# Changes to a minibinder for a phage head closure protein

The target was a phage head closure protein from Eubacteriales.

Target sequence: MWDEVIELGNYIETIVHGEVIQTLEWTTIFANKKSVRQSEFYEARNLGLKPELVFEVHSFEFNNNEKIRFPIGVNGKEYDIIRAYDKGEKTELTVTSFTGGEV

Starting minibinder: QTEAEENKQDMDEFFKMIEGLPKEERLEIIAEQKEFTDSKLADPQLADERNREMRRALDEAEAAQ

Structure prediction before any mutation:
Amino acid sequence: MWDEVIELGNYIETIVHGEVIQTLEWTTIFANKKSVRQSEFYEARNLGLKPELVFEVHSFEFNNNEKIRFPIGVNGKEYDIIRAYDKGEKTELTVTSFTGGEV
Amino acid sequence: QTEAEENKQDMDEFFKMIEGLPKEERLEIIAEQKEFTDSKLADPQLADERNREMRRALDEAEAAQ
């Protein structure tokens, strides 16, 4: 338990040559990797979403982050966080790679 | 608790969520969920396990009618 290492991502604004740009800032944390429940597949599909994985994290580490990278590193796969379910000390983050920057 | 037992409990809950729907609608939902699972999971063994659970639960639901 708590044997996966993942990166939580937030967009931050930086100034490069007088121009405001957004870059992705990654923070490394521990997590439990879980399969998406079939009931959650059903609910997400009704909203047009395609969940792939659930990462359970300590709630104090989640601050409305938008993305997860797993495996960690620049060659890791990027996911969008489509659901955050707060269970108290733990938060379940359901992710997909298929939303491609959609809002 | 084993991964298989947890997956069976989840599948039972899923079928309970849709059991109030007409049979034709339930079958359409299951087919869509199976296609989604097949297309999104990189692990064929996990996909096969879920598909077997869907088939088994579907057969049980049909027999109960």

All structures and shifts in binding described here were computed, and none was checked experimentally.

## 1. Q33R/F36M

Q33R/F36M, in the binder's second helix, was predicted to impair binding. Q33 had hydrogen-bonded to target Q38 and the backbone of Y42, while F36 lay against target F41, K50 and P51. The variant could not be placed reliably, leaving either change a possible cause.

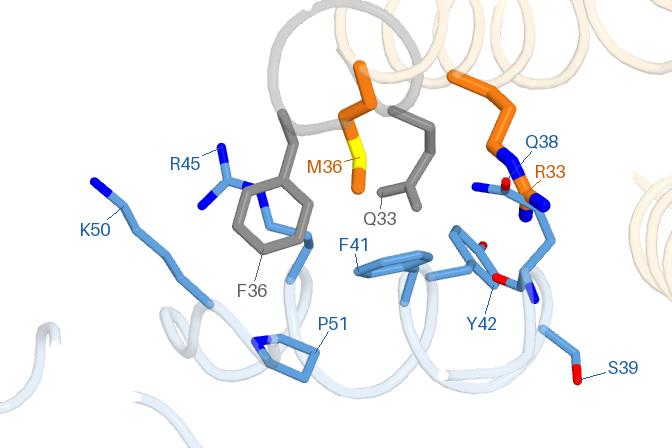
Q33R/F36M laid onto the parent pose near target Q38, F41 and Y42, with old side chains gray, new ones orange and target residues blue. Each close-up shows one of several predicted models, with close polar atoms joined by dashes; the discussion ignores those that don't recur across predictions.

## 2. F36A/L46R

F36A/L46R was expected to hurt. Alanine removed the ring that had covered target F41, K50 and P51, and arginine added charge at a loop position that had only grazed target S35. Lost nonpolar contact was a plausible cause, although no dependable pose emerged.

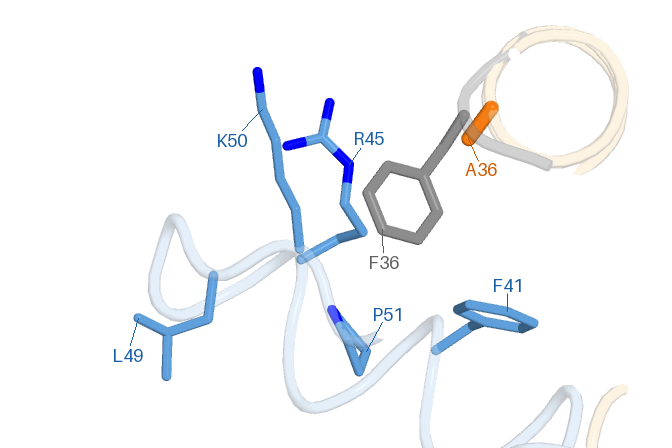
F36A laid onto the parent pose near target F41, K50 and P51.

## 3. T37L

T37L left predicted binding essentially unchanged. This second-helix threonine had skimmed target Q38 and F41, whereas leucine rested against Q38. Nearby gains, including a hydrogen bond from binder N51 to target S35, may have been offset by lost packing at binder M11, F14 and Q33. T37 was retained.

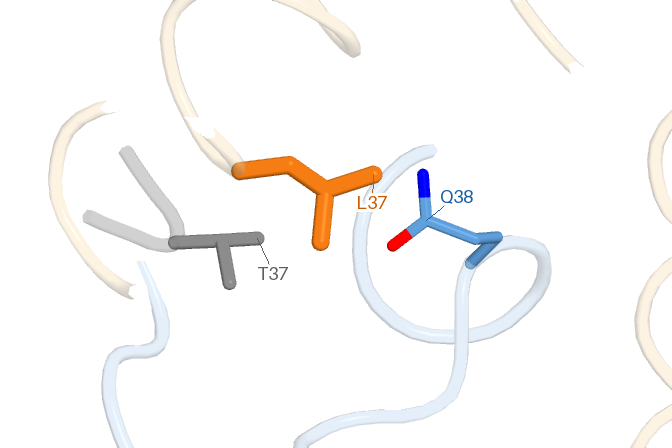
T37L beside target Q38, with the old binder laid onto the new pose.

## 4. D10R/K40Y

D10R/K40Y came out behind in the prediction. D10, in the first helix, had lain against target R37 and hydrogen-bonded to the backbone of Q38; K40, in the second, had scarcely reached target E52. Arginine might have repelled R37, or tyrosine might have been too bulky, but the pose was too uncertain to tell.

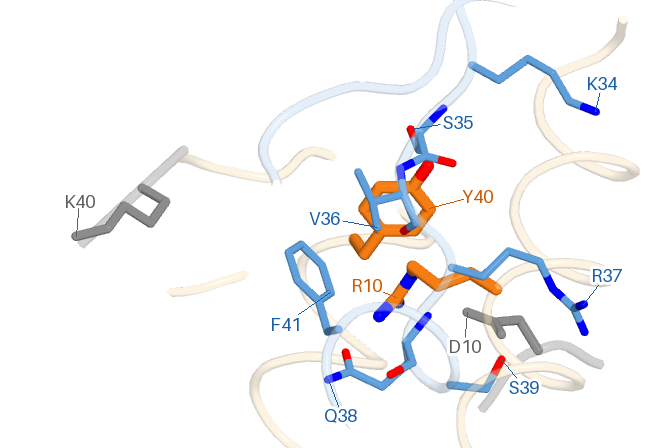
D10R/K40Y laid onto the parent pose along target K34 to S39.

## 5. E32K/L46N

E32K/L46N was predicted to be tolerated, without an advantage. In the second helix, a salt bridge to target R45 gave way to a pairing of like charges, while the new loop asparagine hydrogen-bonded to target S35. The effects may have cancelled, and neither change was kept.

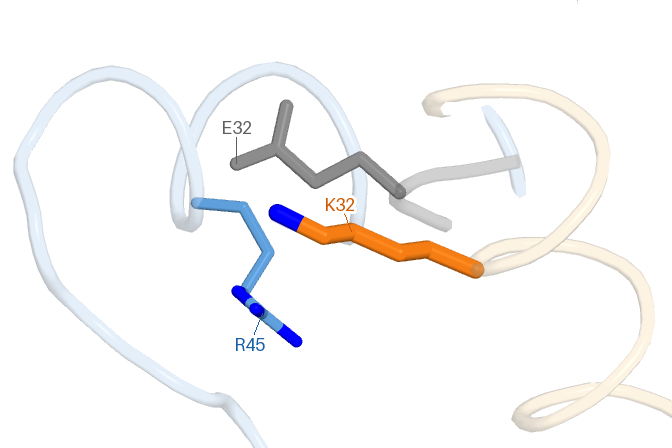
E32K beside target R45.

## 6. E13R/L21P

The prediction for E13R/L21P was diminished binding, with no trustworthy pose. E13, in the first helix, had lacked a steady partner, and L21, in the following loop, had only brushed target Y42. These contacts did not explain the loss, though proline may have distorted the loop.

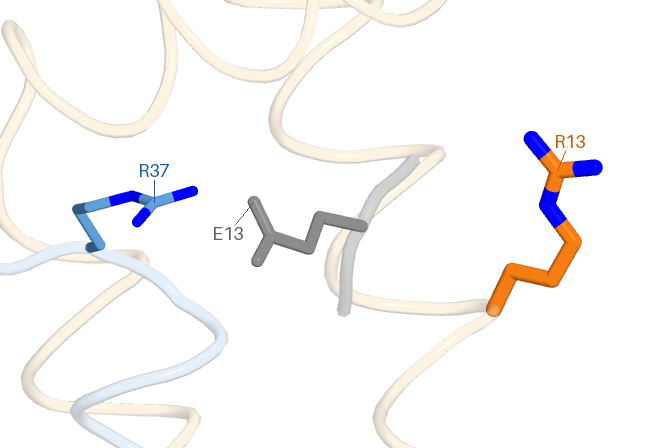
E13R laid onto the parent pose near target R37.

## 7. M17Y/T37F

M17Y/T37F was predicted to be damaging. M17, in the first helix, had fitted against target S39, Y42 and E43, while T37 lay at the edge of target Q38 and F41. Either aromatic ring may have crowded the target's helix, but no reliable complex was obtained.

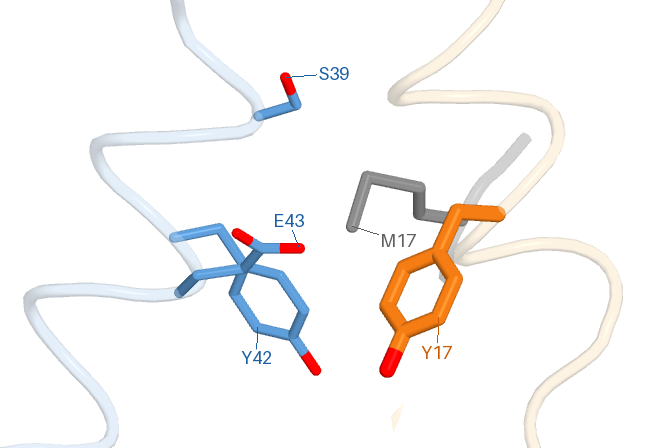
M17Y laid onto the parent pose near target S39, Y42 and E43.

## 8. D10E/F14Q

D10E/F14Q, both in the first helix, also fell behind in the prediction. Glutamate lengthened the side chain that had bonded to the backbone of target Q38, and polar glutamine replaced a ring that had spanned target Q38, S39 and Y42. Either could have unsettled the fit, which became uncertain. The starting design remained the parent sequence.

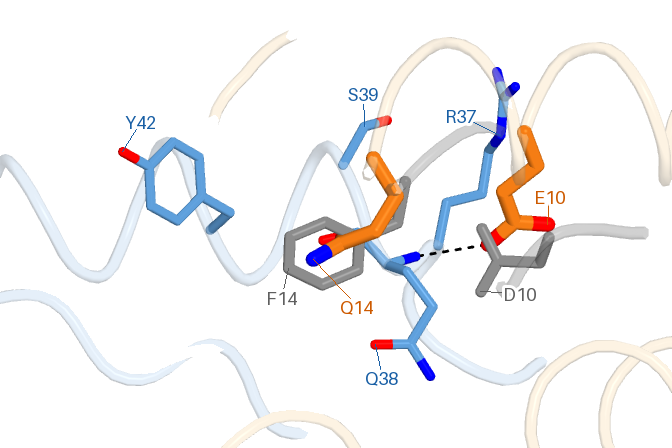
D10E/F14Q near target R37, Q38, S39 and Y42.

## 9. I29S/K40Q

I29S/K40Q, in the second helix, was predicted to boost binding greatly and became the parent sequence. Serine gave up most of the isoleucine's contact with target Y42. Glutamine, unlike the largely unengaged lysine, lay against target S35 and hydrogen-bonded to it.

Binder D43 also gained a salt bridge to target K33, and binder Q33 a bond to the backbone of target Q38, while M11 and F14 in the first helix lost some packing. The binder appeared to have reseated itself toward target K33 and S35, although the contribution of each change was not isolated.

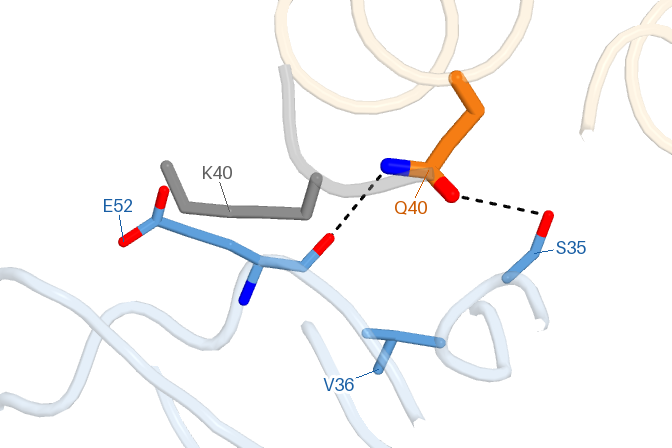
K40Q near target S35, V36 and E52, with the old binder laid onto the new pose.

## 10. F36A

On its own, F36A was expected to hurt severely. In the new parent sequence, this second-helix ring lay against target V36, Q38 and F41. With alanine there was no convincing pose, suggesting that a methyl group was too small to cover this largely nonpolar patch.

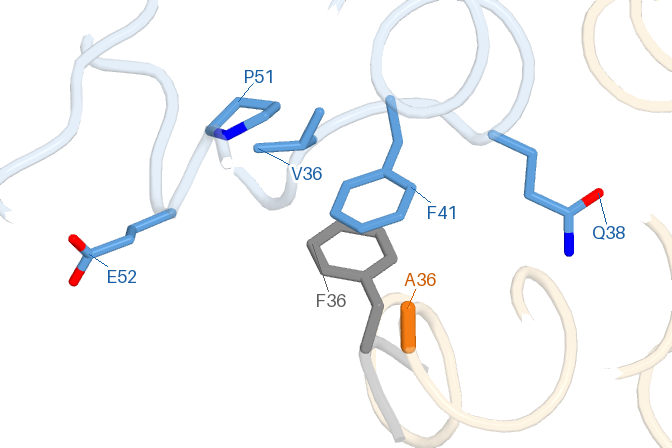
F36A near target V36, Q38 and F41.

## 11. F36M

F36M was predicted to improve binding and was carried forward. Methionine still met target V36 and F41 but no longer Q38. Binder F14 and Q33 now rested against target Q38, and binder S29 against target Y42, although Q38 lost hydrogen bonds from binder Q33 and T37.

A flexible nonpolar chain may have filled the site while letting its neighbours settle. The setback in step 1 could therefore have reflected Q33R or the earlier pose.

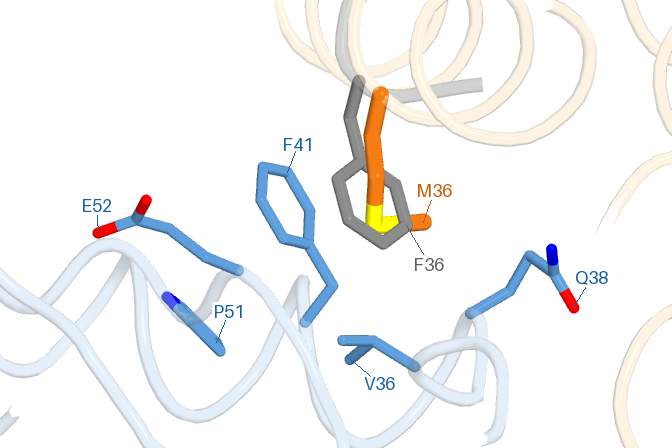
F36M near target V36, Q38 and F41.

## 12. F14L

Predicted binding was sharply impaired by F14L. The first-helix phenylalanine had lain across target Q38 and Y42, and the leucine variant could not be positioned with confidence. Together with step 8, this suggested a need for a broad aromatic face that hydrophobicity alone could not meet.

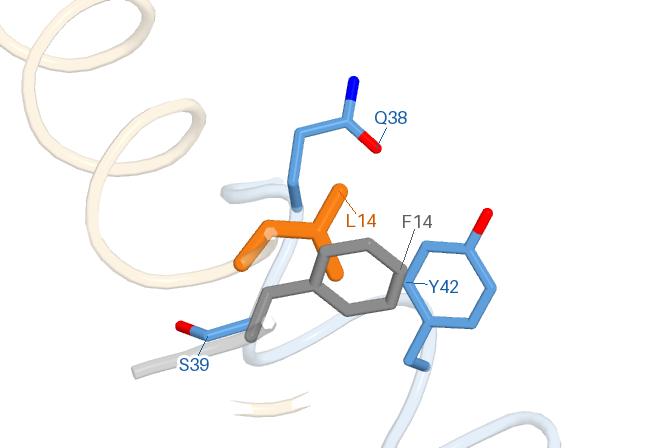
F14L near target Q38, S39 and Y42.

## 13. M17K/N51V

M17K/N51V came out far behind in the prediction. Lysine kept contact with target Y42 and E43 and formed a salt bridge to E43, but left S39. In the third helix, valine could not reproduce the hydrogen bond from N51 to target S35. The new salt bridge apparently failed to offset that loss or the cost of partly burying a charge.

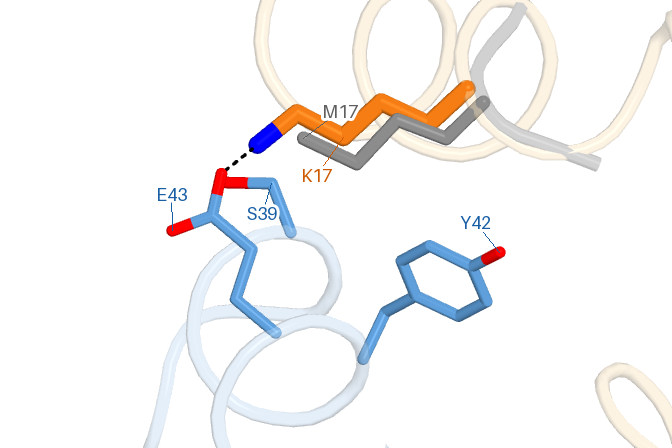
M17K near target S39, Y42 and E43.

## 14. Q40R

Q40R was predicted to be highly damaging and gave no dependable pose. Q40, in the second helix, had rested on target S35 and hydrogen-bonded to the backbone of V36. Arginine, like the original lysine, is long and positively charged, and probably suited this close polar contact less well than a neutral amide.

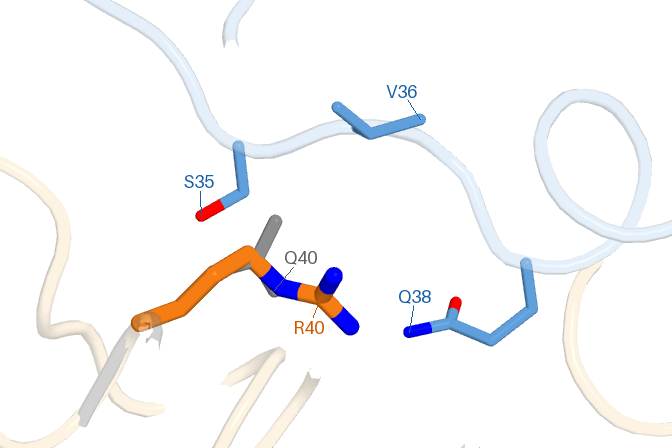
Q40R laid onto the parent pose near target S35, V36 and Q38.

## 15. I18M

I18M made little difference to predicted binding and was not adopted. Both side chains at this first-helix position leaned on target Y42, and binder L21 now joined them. The site seemed to accept either nonpolar shape.

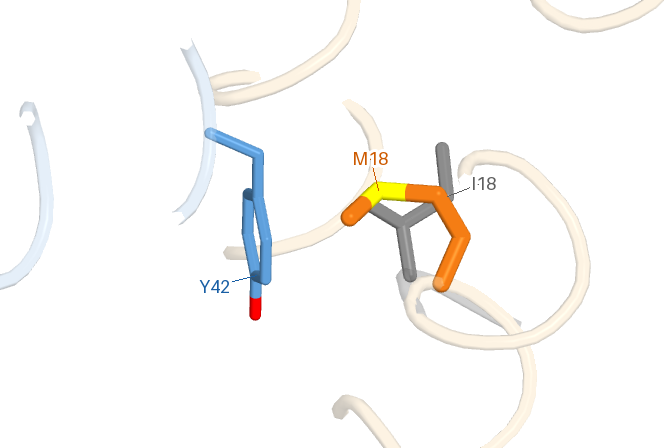
I18M beside target Y42.

## 16. M54Q

M54Q was expected to hurt considerably. The third-helix methionine had lain against target Q38, and the variant's placement was unreliable. Since glutamine is of similar length, the loss probably arose from polarity, either at the interface or within the binder's own fold.

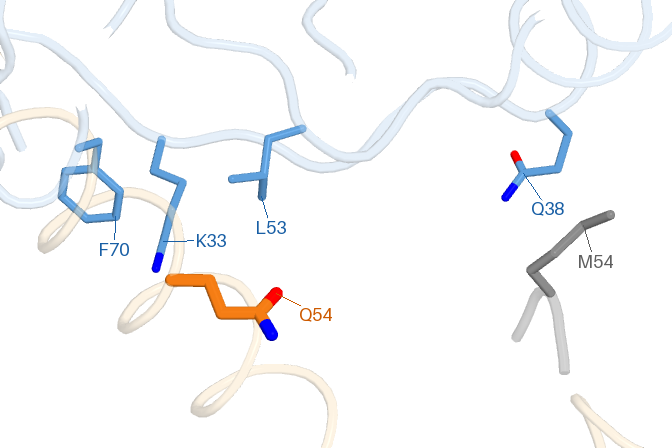
M54Q laid onto the parent pose near target K33, Q38 and L53.

## 17. K8R/Q45K

K8R/Q45K was predicted to be advantageous and became the parent sequence. Position 8, in the first helix, had no steady target contact before or after. In the loop preceding the third helix, Q45 had hydrogen-bonded to target E4 and K33, whereas lysine formed salt bridges with D3 and E4 and still lay against K33. Charge complementarity was the likelier explanation, although Q45K was not tried alone.

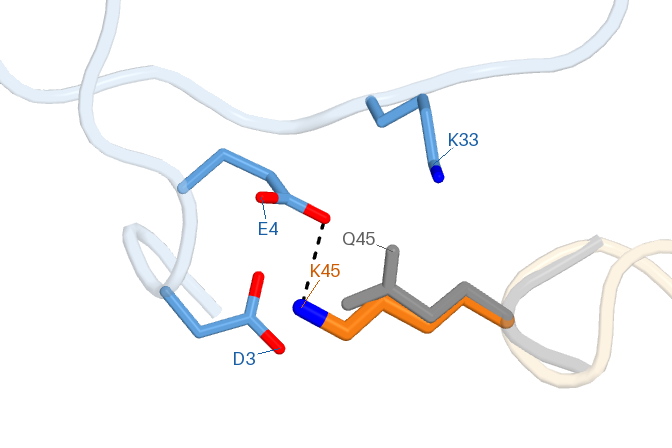
Q45K near target D3, E4 and K33.

## 18. E32Q/N51H

E32Q/N51H was predicted to diminish binding markedly and was discarded. Glutamine lay against target F41 and R45 but lacked the salt bridge to R45, while histidine preserved the hydrogen bond to target S35. Binder Q40 and R50 lost their bonds to target V36 and Q38, respectively. Because losing the salt bridge had been tolerated in step 5, albeit in another background, the bulkier histidine may have contributed by displacing its neighbours.

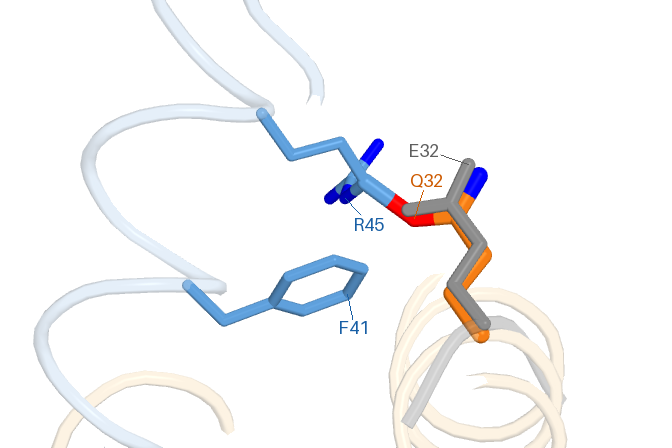
E32Q near target F41 and R45.

## The resulting design and the target's preferences

The best design came from step 17 and carried K8R/I29S/F36M/K40Q/Q45K. It came out far ahead of the start in the prediction, with a confidently modelled interface.

Final sequence: QTEAEENRQDMDEFFKMIEGLPKEERLESIAEQKEMTDSQLADPKLADERNREMRRALDEAEAAQ

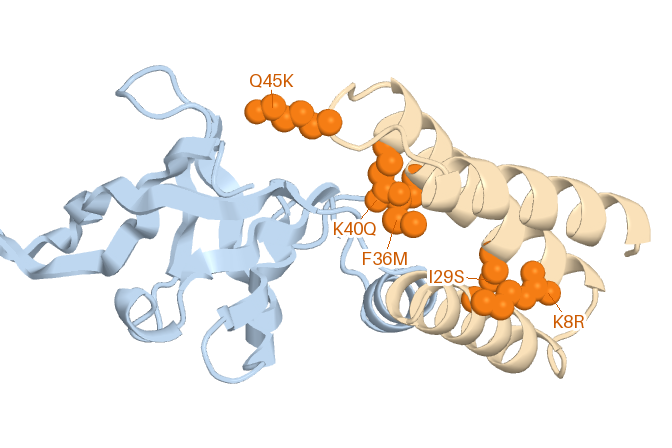
The final complex, with the target pale blue, the binder pale orange and side chains that differ from the start as orange spheres.

The predictions favored nonpolar cover for the target's helix from Q38 to Y42. Binder position 14 needed its aromatic ring against target Q38 and Y42, position 36 did best with methionine against target V36 and F41, and position 54 preferred methionine to glutamine beside target Q38. Binder M17, L21 and either isoleucine or methionine at 18 surrounded target Y42, where a small serine sufficed at binder position 29.

Around target S35 and V36, the predictions favored neutral amides at binder positions 40 and 51, while binder D10, Q33 and R50 hydrogen-bonded to target Q38. Complementary charges lined the rim: binder K45 met target D3 and E4, and binder D43, E32 and E35 met target K33, R45 and K50, respectively.

The clearest changes to avoid, each predicted to be damaging alone, were F14L, F36A, Q40R and M54Q. Replacements at binder positions 10, 17 and 51 were disfavored only in pairs, so the case for preserving those residues was less certain.